Biochemist: The site on the bacterial ribosome maturation factor RimM mixes acidic side chains, hydrophobic patches and exposed backbone. How does a 64-residue minibinder satisfy all three?

The target is: MEKSKLVVIGEVVKPHGIRGEFSVESHADSPRLFAVGARLGLRGKNRPERFVTVRSCRPHQGRLLLTIEGVEDRDAAEALRGLEVVVPPEALPELPDDEIYLHEIVGFACVLPDGTPVGELEAFMDSPGQDLWLIRAPDGREILFPAHDESVLEIDEEQRRIVIDPPPGLLEL

The starting binder, our first reference, is: RRIRLRRLGTWTDEESAEVLPEVRRMRAELRELAAEGRSPRELLQRATARRWRPGSSGLDWLFR

In silico complex, binder last:
């Protein structure tokens, strides 16, 4: 029930060293989410998430190195590989009025500037060099939309609507 | 909330030529995973704490 409401803030990549440190790829802008004492959920495909307490966190080569209570050697850290790091939405920092978390806009209707419907925003693709949004058209087609501040013209949380400006030729693919 | 931009231009031919090949490649990857009956979870994220705001440095916050 609550699993669909947890928000991913990172992913465990690999162990680091022999004392239980592990590397995390952060998806969040704020390091406070990973601060000492923070409660983080570790979630895998075949297991219920479990919440753990951060014991240490330090930046390293564009990622974060964490230790958590109860994970003190490399074998224990290896068991964490590939897990998602999740938090309840309430743990996320409040944003300024002109910002929104991406997880909040899943399900929004995407339309062209003239109001023509395109589809529903379903997911986000993490791609080097270009961030793509998966928009599902009413006929079931997948539209991978290159999202940036010139192609996303408006996000209206109350109407649950996004106005987009796709490159010529995209909708025909 | 309502986040809005004033758009002064549209996609140039050069910008489209840079992005459409990547879109085609990623679509093919998604379709390959689906044909194998595999979850595309490695490529897709639905519940992410990434932020969006208009007027930031283009795509920077989308790639964090």
């Amino acid at each position: 029930m609550e699993k669909s409401k947890l928000v991913v803030i990172g992913e465990v990549v690999k162990p680091h060293g022999i004392r239980g440190e592990f590397s995390v790829e952060s998806h969040a802008d704020s390091p406070r989410l990973f601060a000492v004492g923070a409660r983080l959920g570790l979630r895998g495909k075949n297991r219920p998430e479990r919440f753990v307490t951060v014991r240490s966190c330090r930046p390293h080569q564009g990622r974060l190195l964490l230790t958590i209570e109860g994970v003190e050697d490399r074998d224990a850290a290896e068991a964490l590989r590939g897990l998602e790091v999740v938090v309840p939405p309430e743990a996320l920092p409040e944003l300024p009025d002109d910002e929104i978390y991406l997880h909040e806009i899943v399900g929004f209707a995407c339309v062209l500037p003239d109001g023509t419907p395109v589809g529903e925003l379903e997911a986000f693709m993490d791609s080097p060099g270009q961030d793509l949004w998966l928009i599902r058209a009413p006929d079931g087609r997948e539209i991978l939309f290159p999202a940036h501040d010139e192609s996303v013209l408006e996000i209206d949380e109350e109407q649950r609507r996004i106005v987009i400006d796709p490159p010529p030729g995209l909708l025909e693919l | 909330r309502r986040i809005r931009l004033r758009r002064l231009g549209t996609w140039t031919d050069e910008e489209s030529a840079e992005v459409l090949p990547e879109v085609r490649r990623m679509r093919a990857e998604l379709r390959e995973l689906a044909a194998e009956g595999r979850s595309p979870r490695e490529l897709l994220q639905r519940a992410t704490a990434r932020r969006w705001r208009p007027g930031s440095s283009g795509l920077d916050w989308l790639f964090r």

Structural biologist: Every structure and effect here is computed, with nothing measured in a lab. Each mutant is compared with the reference, and takes its place only by improving on it.

Biochemist: What's the effect of V19W/Q45L on binding?

Structural biologist: Negative, as predicted. In the reference, binder V19 rests against target P146 and P167, and binder Q45 pairs its backbone with target F124. The mutant has no reliable pose. Tryptophan may be too bulky, but neither replacement can be blamed individually.

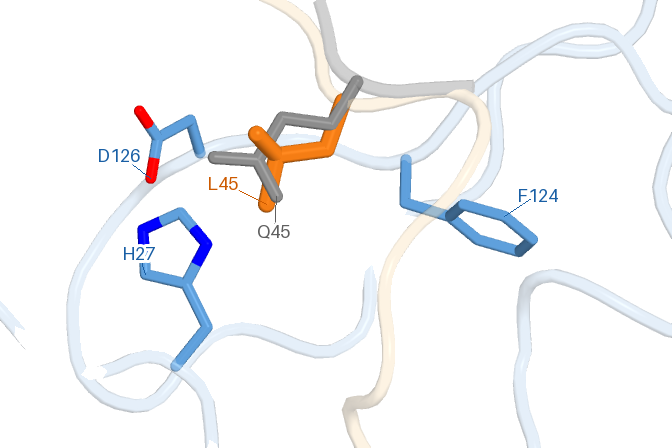
Q45L near target H27, F124 and D126, with the old side chain gray, the new one orange and target residues blue. The close-ups each come from a single predicted structure, whose polar contacts are dashed; the text follows the consensus of the predictions, so the two can differ.

Biochemist: With V19I, does the binder become less sticky?

Structural biologist: No, it's modelled as equally sticky. Isoleucine covers target P146 and P167 as valine does, so these prolines seem to accept either branched side chain.

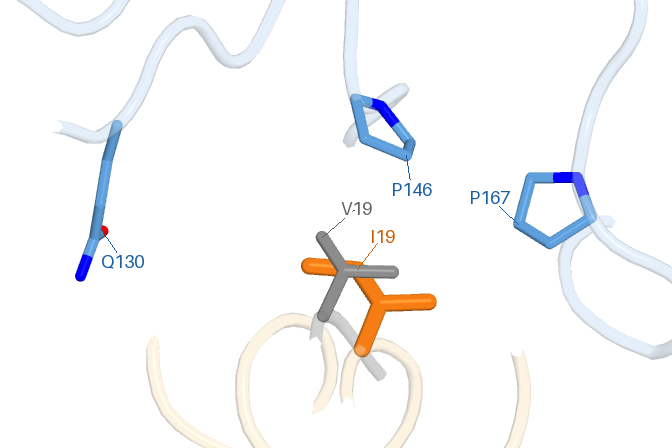
V19I near target Q130, P146 and P167.

Biochemist: What's the binding outcome of I3M/G55S?

Structural biologist: No meaningful shift is predicted. Methionine keeps the contacts with target D98, E99 and I100 and the backbone bond to I155, against which it now also packs. Binder residue 55 only grazes target D149 either way.

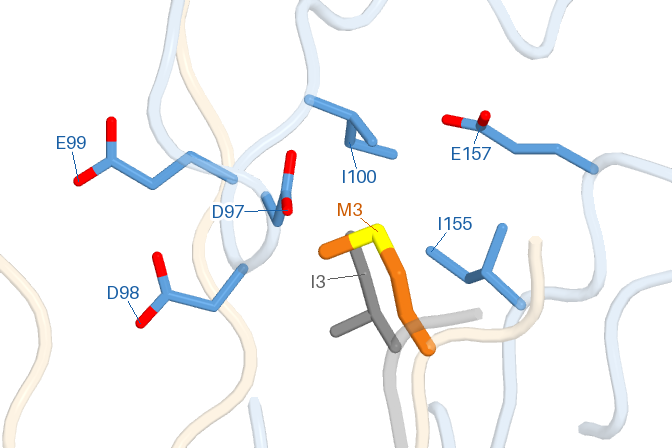
I3M near target D98, E99, I100 and I155.

Biochemist: Does L5T sacrifice binding strength?

Structural biologist: No, predicted strength improves, and this becomes the reference. The binder's loop leucine lies against target D149 and L153. Threonine keeps the backbone pairing with L153 and adds a hydrogen bond to the D149 backbone, suggesting that this spot suits a polar partner.

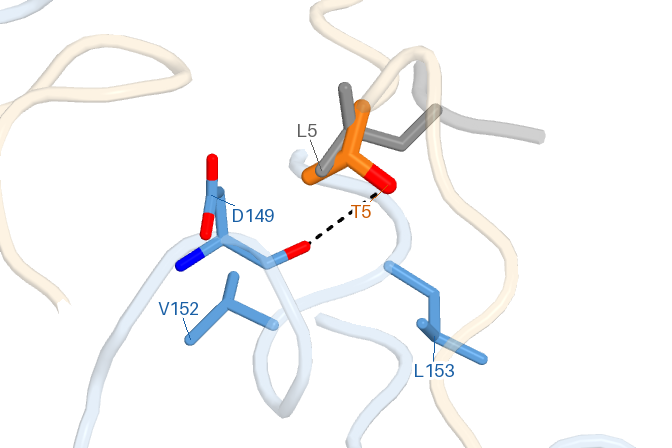
L5T near target D149, V152 and L153.

Biochemist: Any binding penalty from M26R?

Structural biologist: None; it's a predicted bonus, and is carried forward. On the binder's first helix, both side chains touch target M125 and L132. Arginine's long stem may stand in for methionine while its charge suits the acidic target, though it shows no salt bridge.

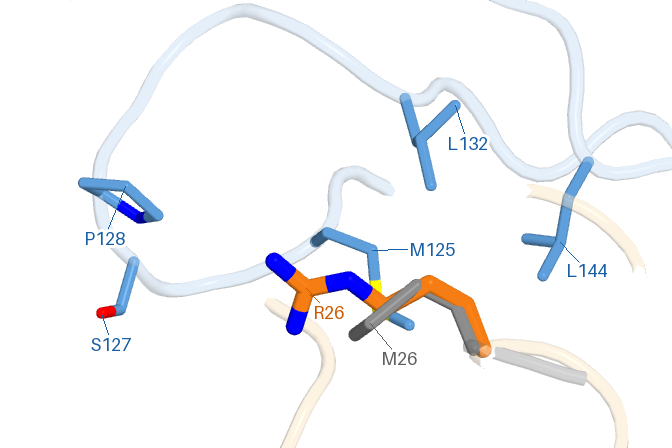
M26R near target M125, S127 and L132.

Biochemist: What's the effect of A47H?

Structural biologist: Neutral, by prediction, so alanine stays. This binder loop residue holds target V8 backbone to backbone, which either side chain allows.

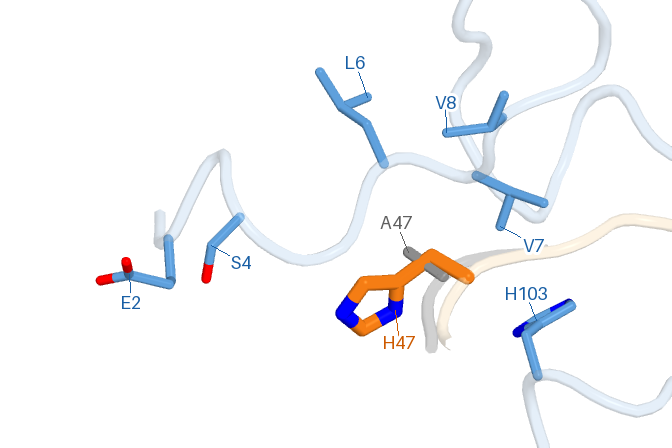
A47H near target L6, V7, V8 and H103.

Biochemist: Does R4M make the binder less sticky?

Structural biologist: No, it's expected to stick equally well. Methionine on the binder's first strand still touches target E154 but gives up the salt bridge. That charge pair may be dispensable, or offset by new contacts elsewhere.

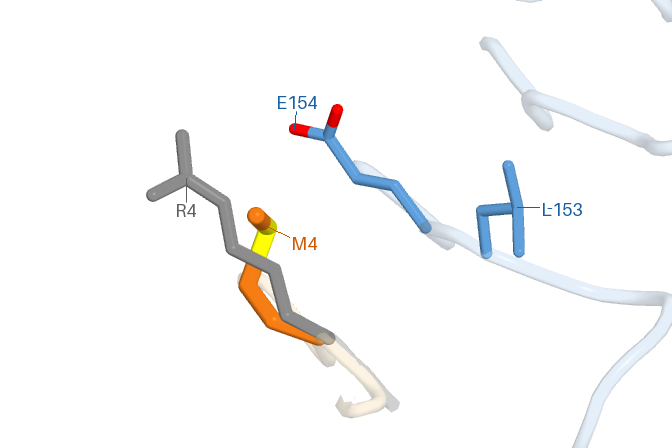
R4M near target L153 and E154.

Biochemist: How does binding come out for R4Y/W11S?

Structural biologist: With no meaningful computed shift. Tyrosine trades the salt bridge to target E154 for a hydrogen bond. Binder W11 spreads over target P146, H148, S151 and D165 through P168, while serine keeps only P167 and the bond to the D165 backbone. New hydrogen bonds from binder E15 and S16 may compensate.

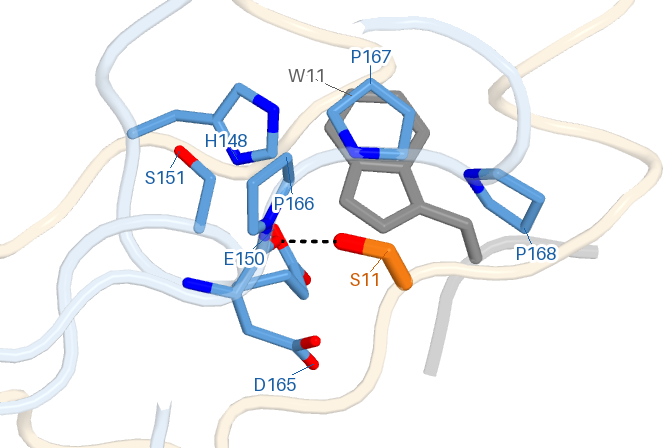
W11S near target H148, D165, P167 and P168.

Biochemist: Does R46K sacrifice strength?

Structural biologist: No, predicted strength is preserved. Lysine keeps the positive charge and the contact with target A123, and also reaches E122, without evident benefit.

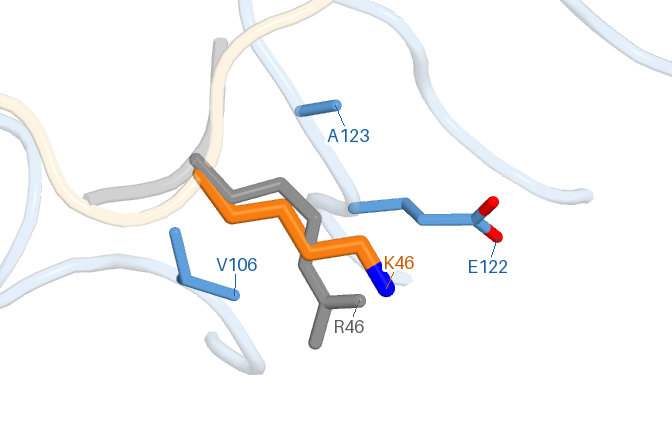
R46K near target V106, E122 and A123.

Biochemist: Any penalty from G9N/P54N?

Structural biologist: None is predicted, and no bonus either. Both loop positions start at the fringe of the interface. Binder N9 gains a hydrogen bond to target E150, while binder N54 just brushes target D98. An extra hydrogen bond needn't pay, perhaps because water competes for it.

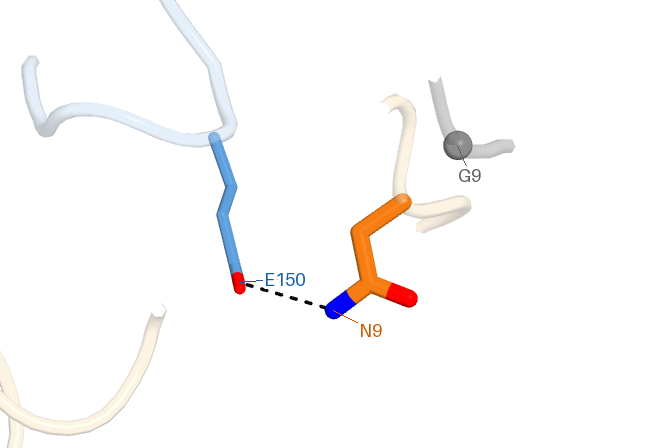
G9N near target E150.

Biochemist: Briefly, what's the effect of V23Y/L44Q?

Structural biologist: Strongly negative in the prediction. Binder V23 sits against target L144 and L170, and binder L44 against target A123 and M125. The mutant can't be placed with confidence. Crowding one hydrophobic patch and making the other polar could both hurt, but their shares are unknown.

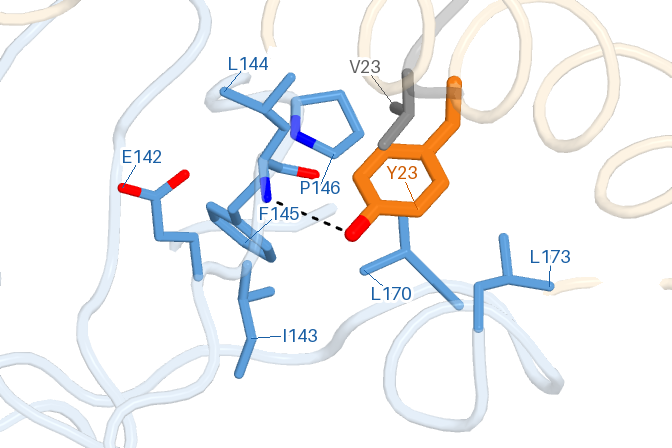
V23Y near target L144, P146, L170 and L173.

Biochemist: Is I3K/L20N less sticky toward the target?

Structural biologist: Yes, it's predicted to be far less sticky, and no dependable pose emerges. In the reference, binder I3 lies along target D98 to I100, and binder L20 covers target G169 and L170. Losing hydrophobic cover at either position, or both, is a plausible cause.

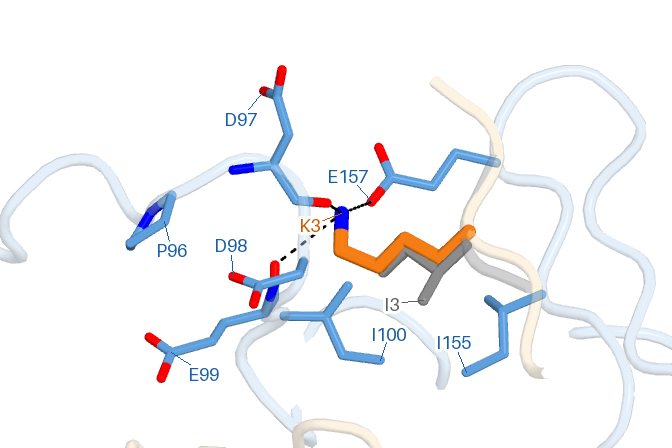
I3K near target D98, E99, I100 and I155.

Biochemist: What's the binding outcome of T5Q/W11K?

Structural biologist: No meaningful modelled change. Like threonine, glutamine hydrogen-bonds to the backbone of target D149. Lysine abandons tryptophan's broad footprint and touches target E150, while binder T10, D13 and S16 pick up contacts. Again, the neighbours seem able to cover for W11.

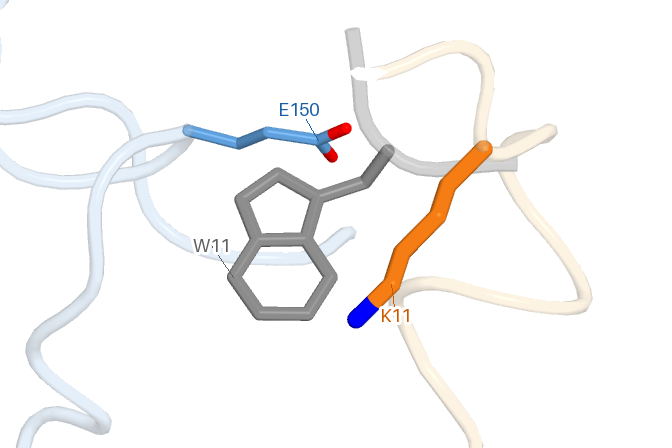
W11K near target E150, with the old binder laid onto the new pose.

Biochemist: Does A47V/R53L sacrifice strength?

Structural biologist: Yes, predicted strength falls. Valine touches target V7, but the backbone bond to V8 is gone. Leucine still meets target E99, though without a positive charge to complement it. Either loss could be responsible.

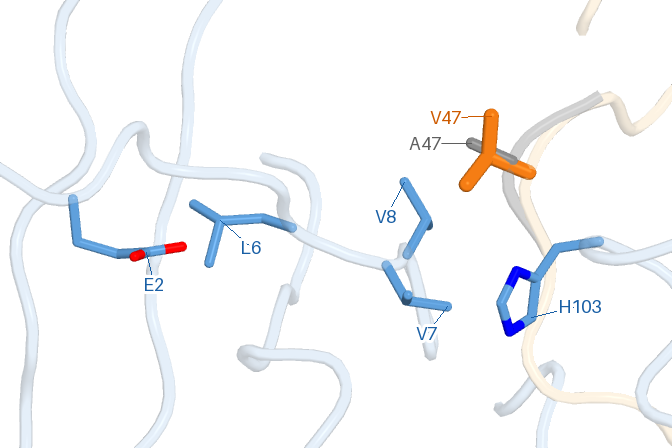
A47V near target L6, V7 and V8.

Biochemist: Any binding penalty from L44F/W52Y?

Structural biologist: Yes, a predicted penalty. Phenylalanine touches more of the target, adding F124, L134 and L144. Tyrosine, on the binder's second strand, keeps target W133, V152 and I155 but loses A147 and H148. It may fill that space less well, or phenylalanine may crowd its own patch.

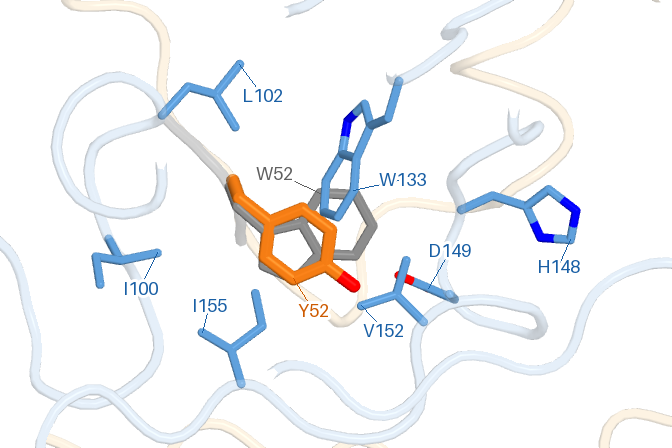
W52Y near target W133, H148, V152 and I155.

Biochemist: What does S16T/R41S do for binding?

Structural biologist: Positive, by prediction, so both replacements join the reference. Binder S16 hardly reaches target P167 and P168, whereas threonine settles against them. Binder residue 41 has no stable contact before or after. The added methyl is an appealing explanation, but no mutant isolates it.

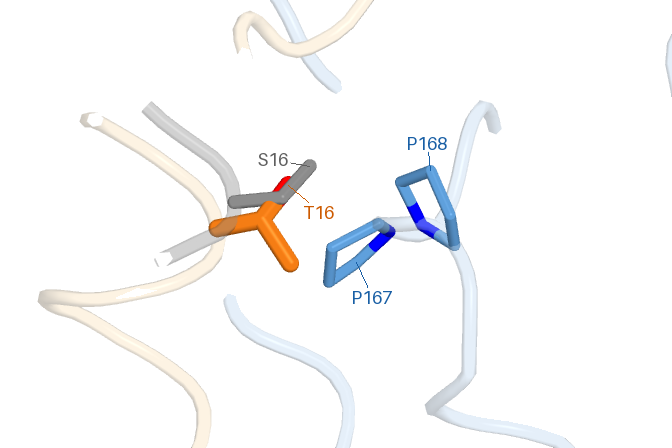
S16T near target P167 and P168.

Biochemist: With R26Q, does the binder become less sticky?

Structural biologist: Yes, less sticky as modelled, so arginine stays. In this reference it touches target M125 and L132 and hydrogen-bonds to the D126 backbone. Glutamine keeps only L132. Since methionine also trails arginine, reach combined with a charged, hydrogen-bonding tip probably matters.

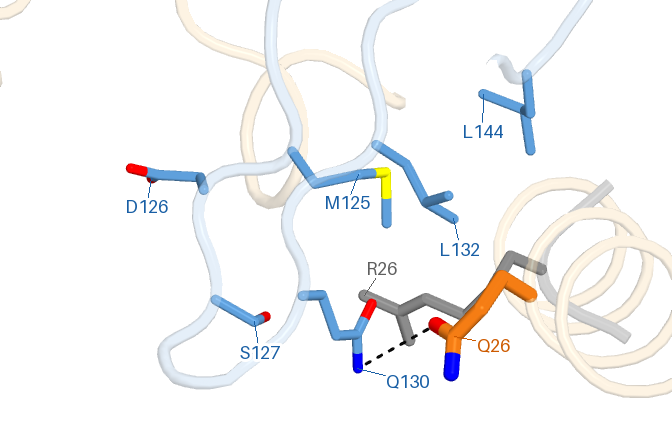
R26Q near target M125, D126 and L132.

Biochemist: What's the binding outcome of A47H/P54A?

Structural biologist: A predicted improvement, and the new reference. Histidine keeps the backbone bond to target V8. Binder P54 merely leans on target D98, while alanine, which has the amide hydrogen that proline lacks, forms a backbone bond with it. A47H alone is neutral on an earlier reference, which points toward P54A. Still, G9N/P54N is neutral too, so removing proline may not suffice.

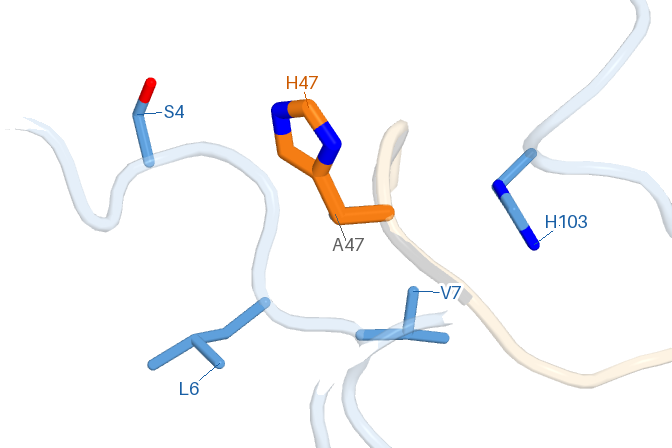
A47H near target S4, L6, V7 and H103.

Biochemist: Which design is best overall?

Structural biologist: That one, carrying L5T/S16T/M26R/R41S/A47H/P54A. It's predicted to bind far better than the start, with a confidently modelled interface.

Its sequence is: RRIRTRRLGTWTDEETAEVLPEVRRRRAELRELAAEGRSPSELLQRHTARRWRAGSSGLDWLFR

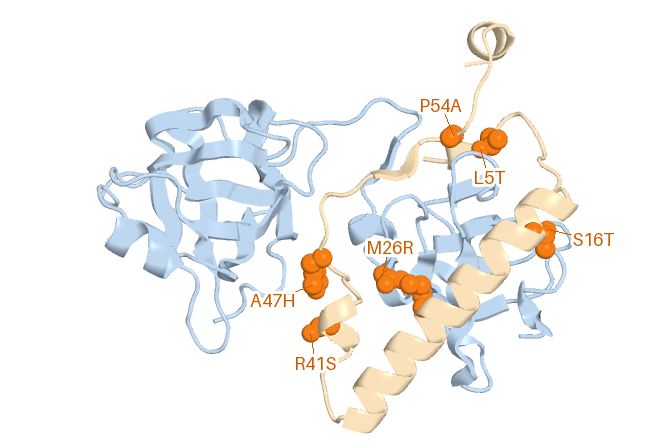
The final complex, with the target pale blue, the binder pale orange and side chains that differ from the start as orange spheres.

Biochemist: So what does this target want from a binder?

Structural biologist: The predictions favor extensive backbone pairing. Binder residues 1, 3 and 5 follow target E157, I155 and L153, and much of the binder's 45 to 55 stretch bonds to target backbone, including V8, I100 and D98. Among binder side chains, they favor a hydrogen-bond donor at 5, arginine at 26 and, less certainly, threonine at 16 and alanine at 54.

They also favor keeping aliphatic residues at binder positions 3, 19, 20, 23 and 44, and tryptophan at 52, while 4, 11 and 46 tolerate the replacements tried. The remaining warnings come from paired replacements, so each is tentative: avoid aromatic bulk at 19, 23 or 44, polar or charged groups at 3, 20 or 44, a smaller ring at 52, and valine at 47 alongside an uncharged 53.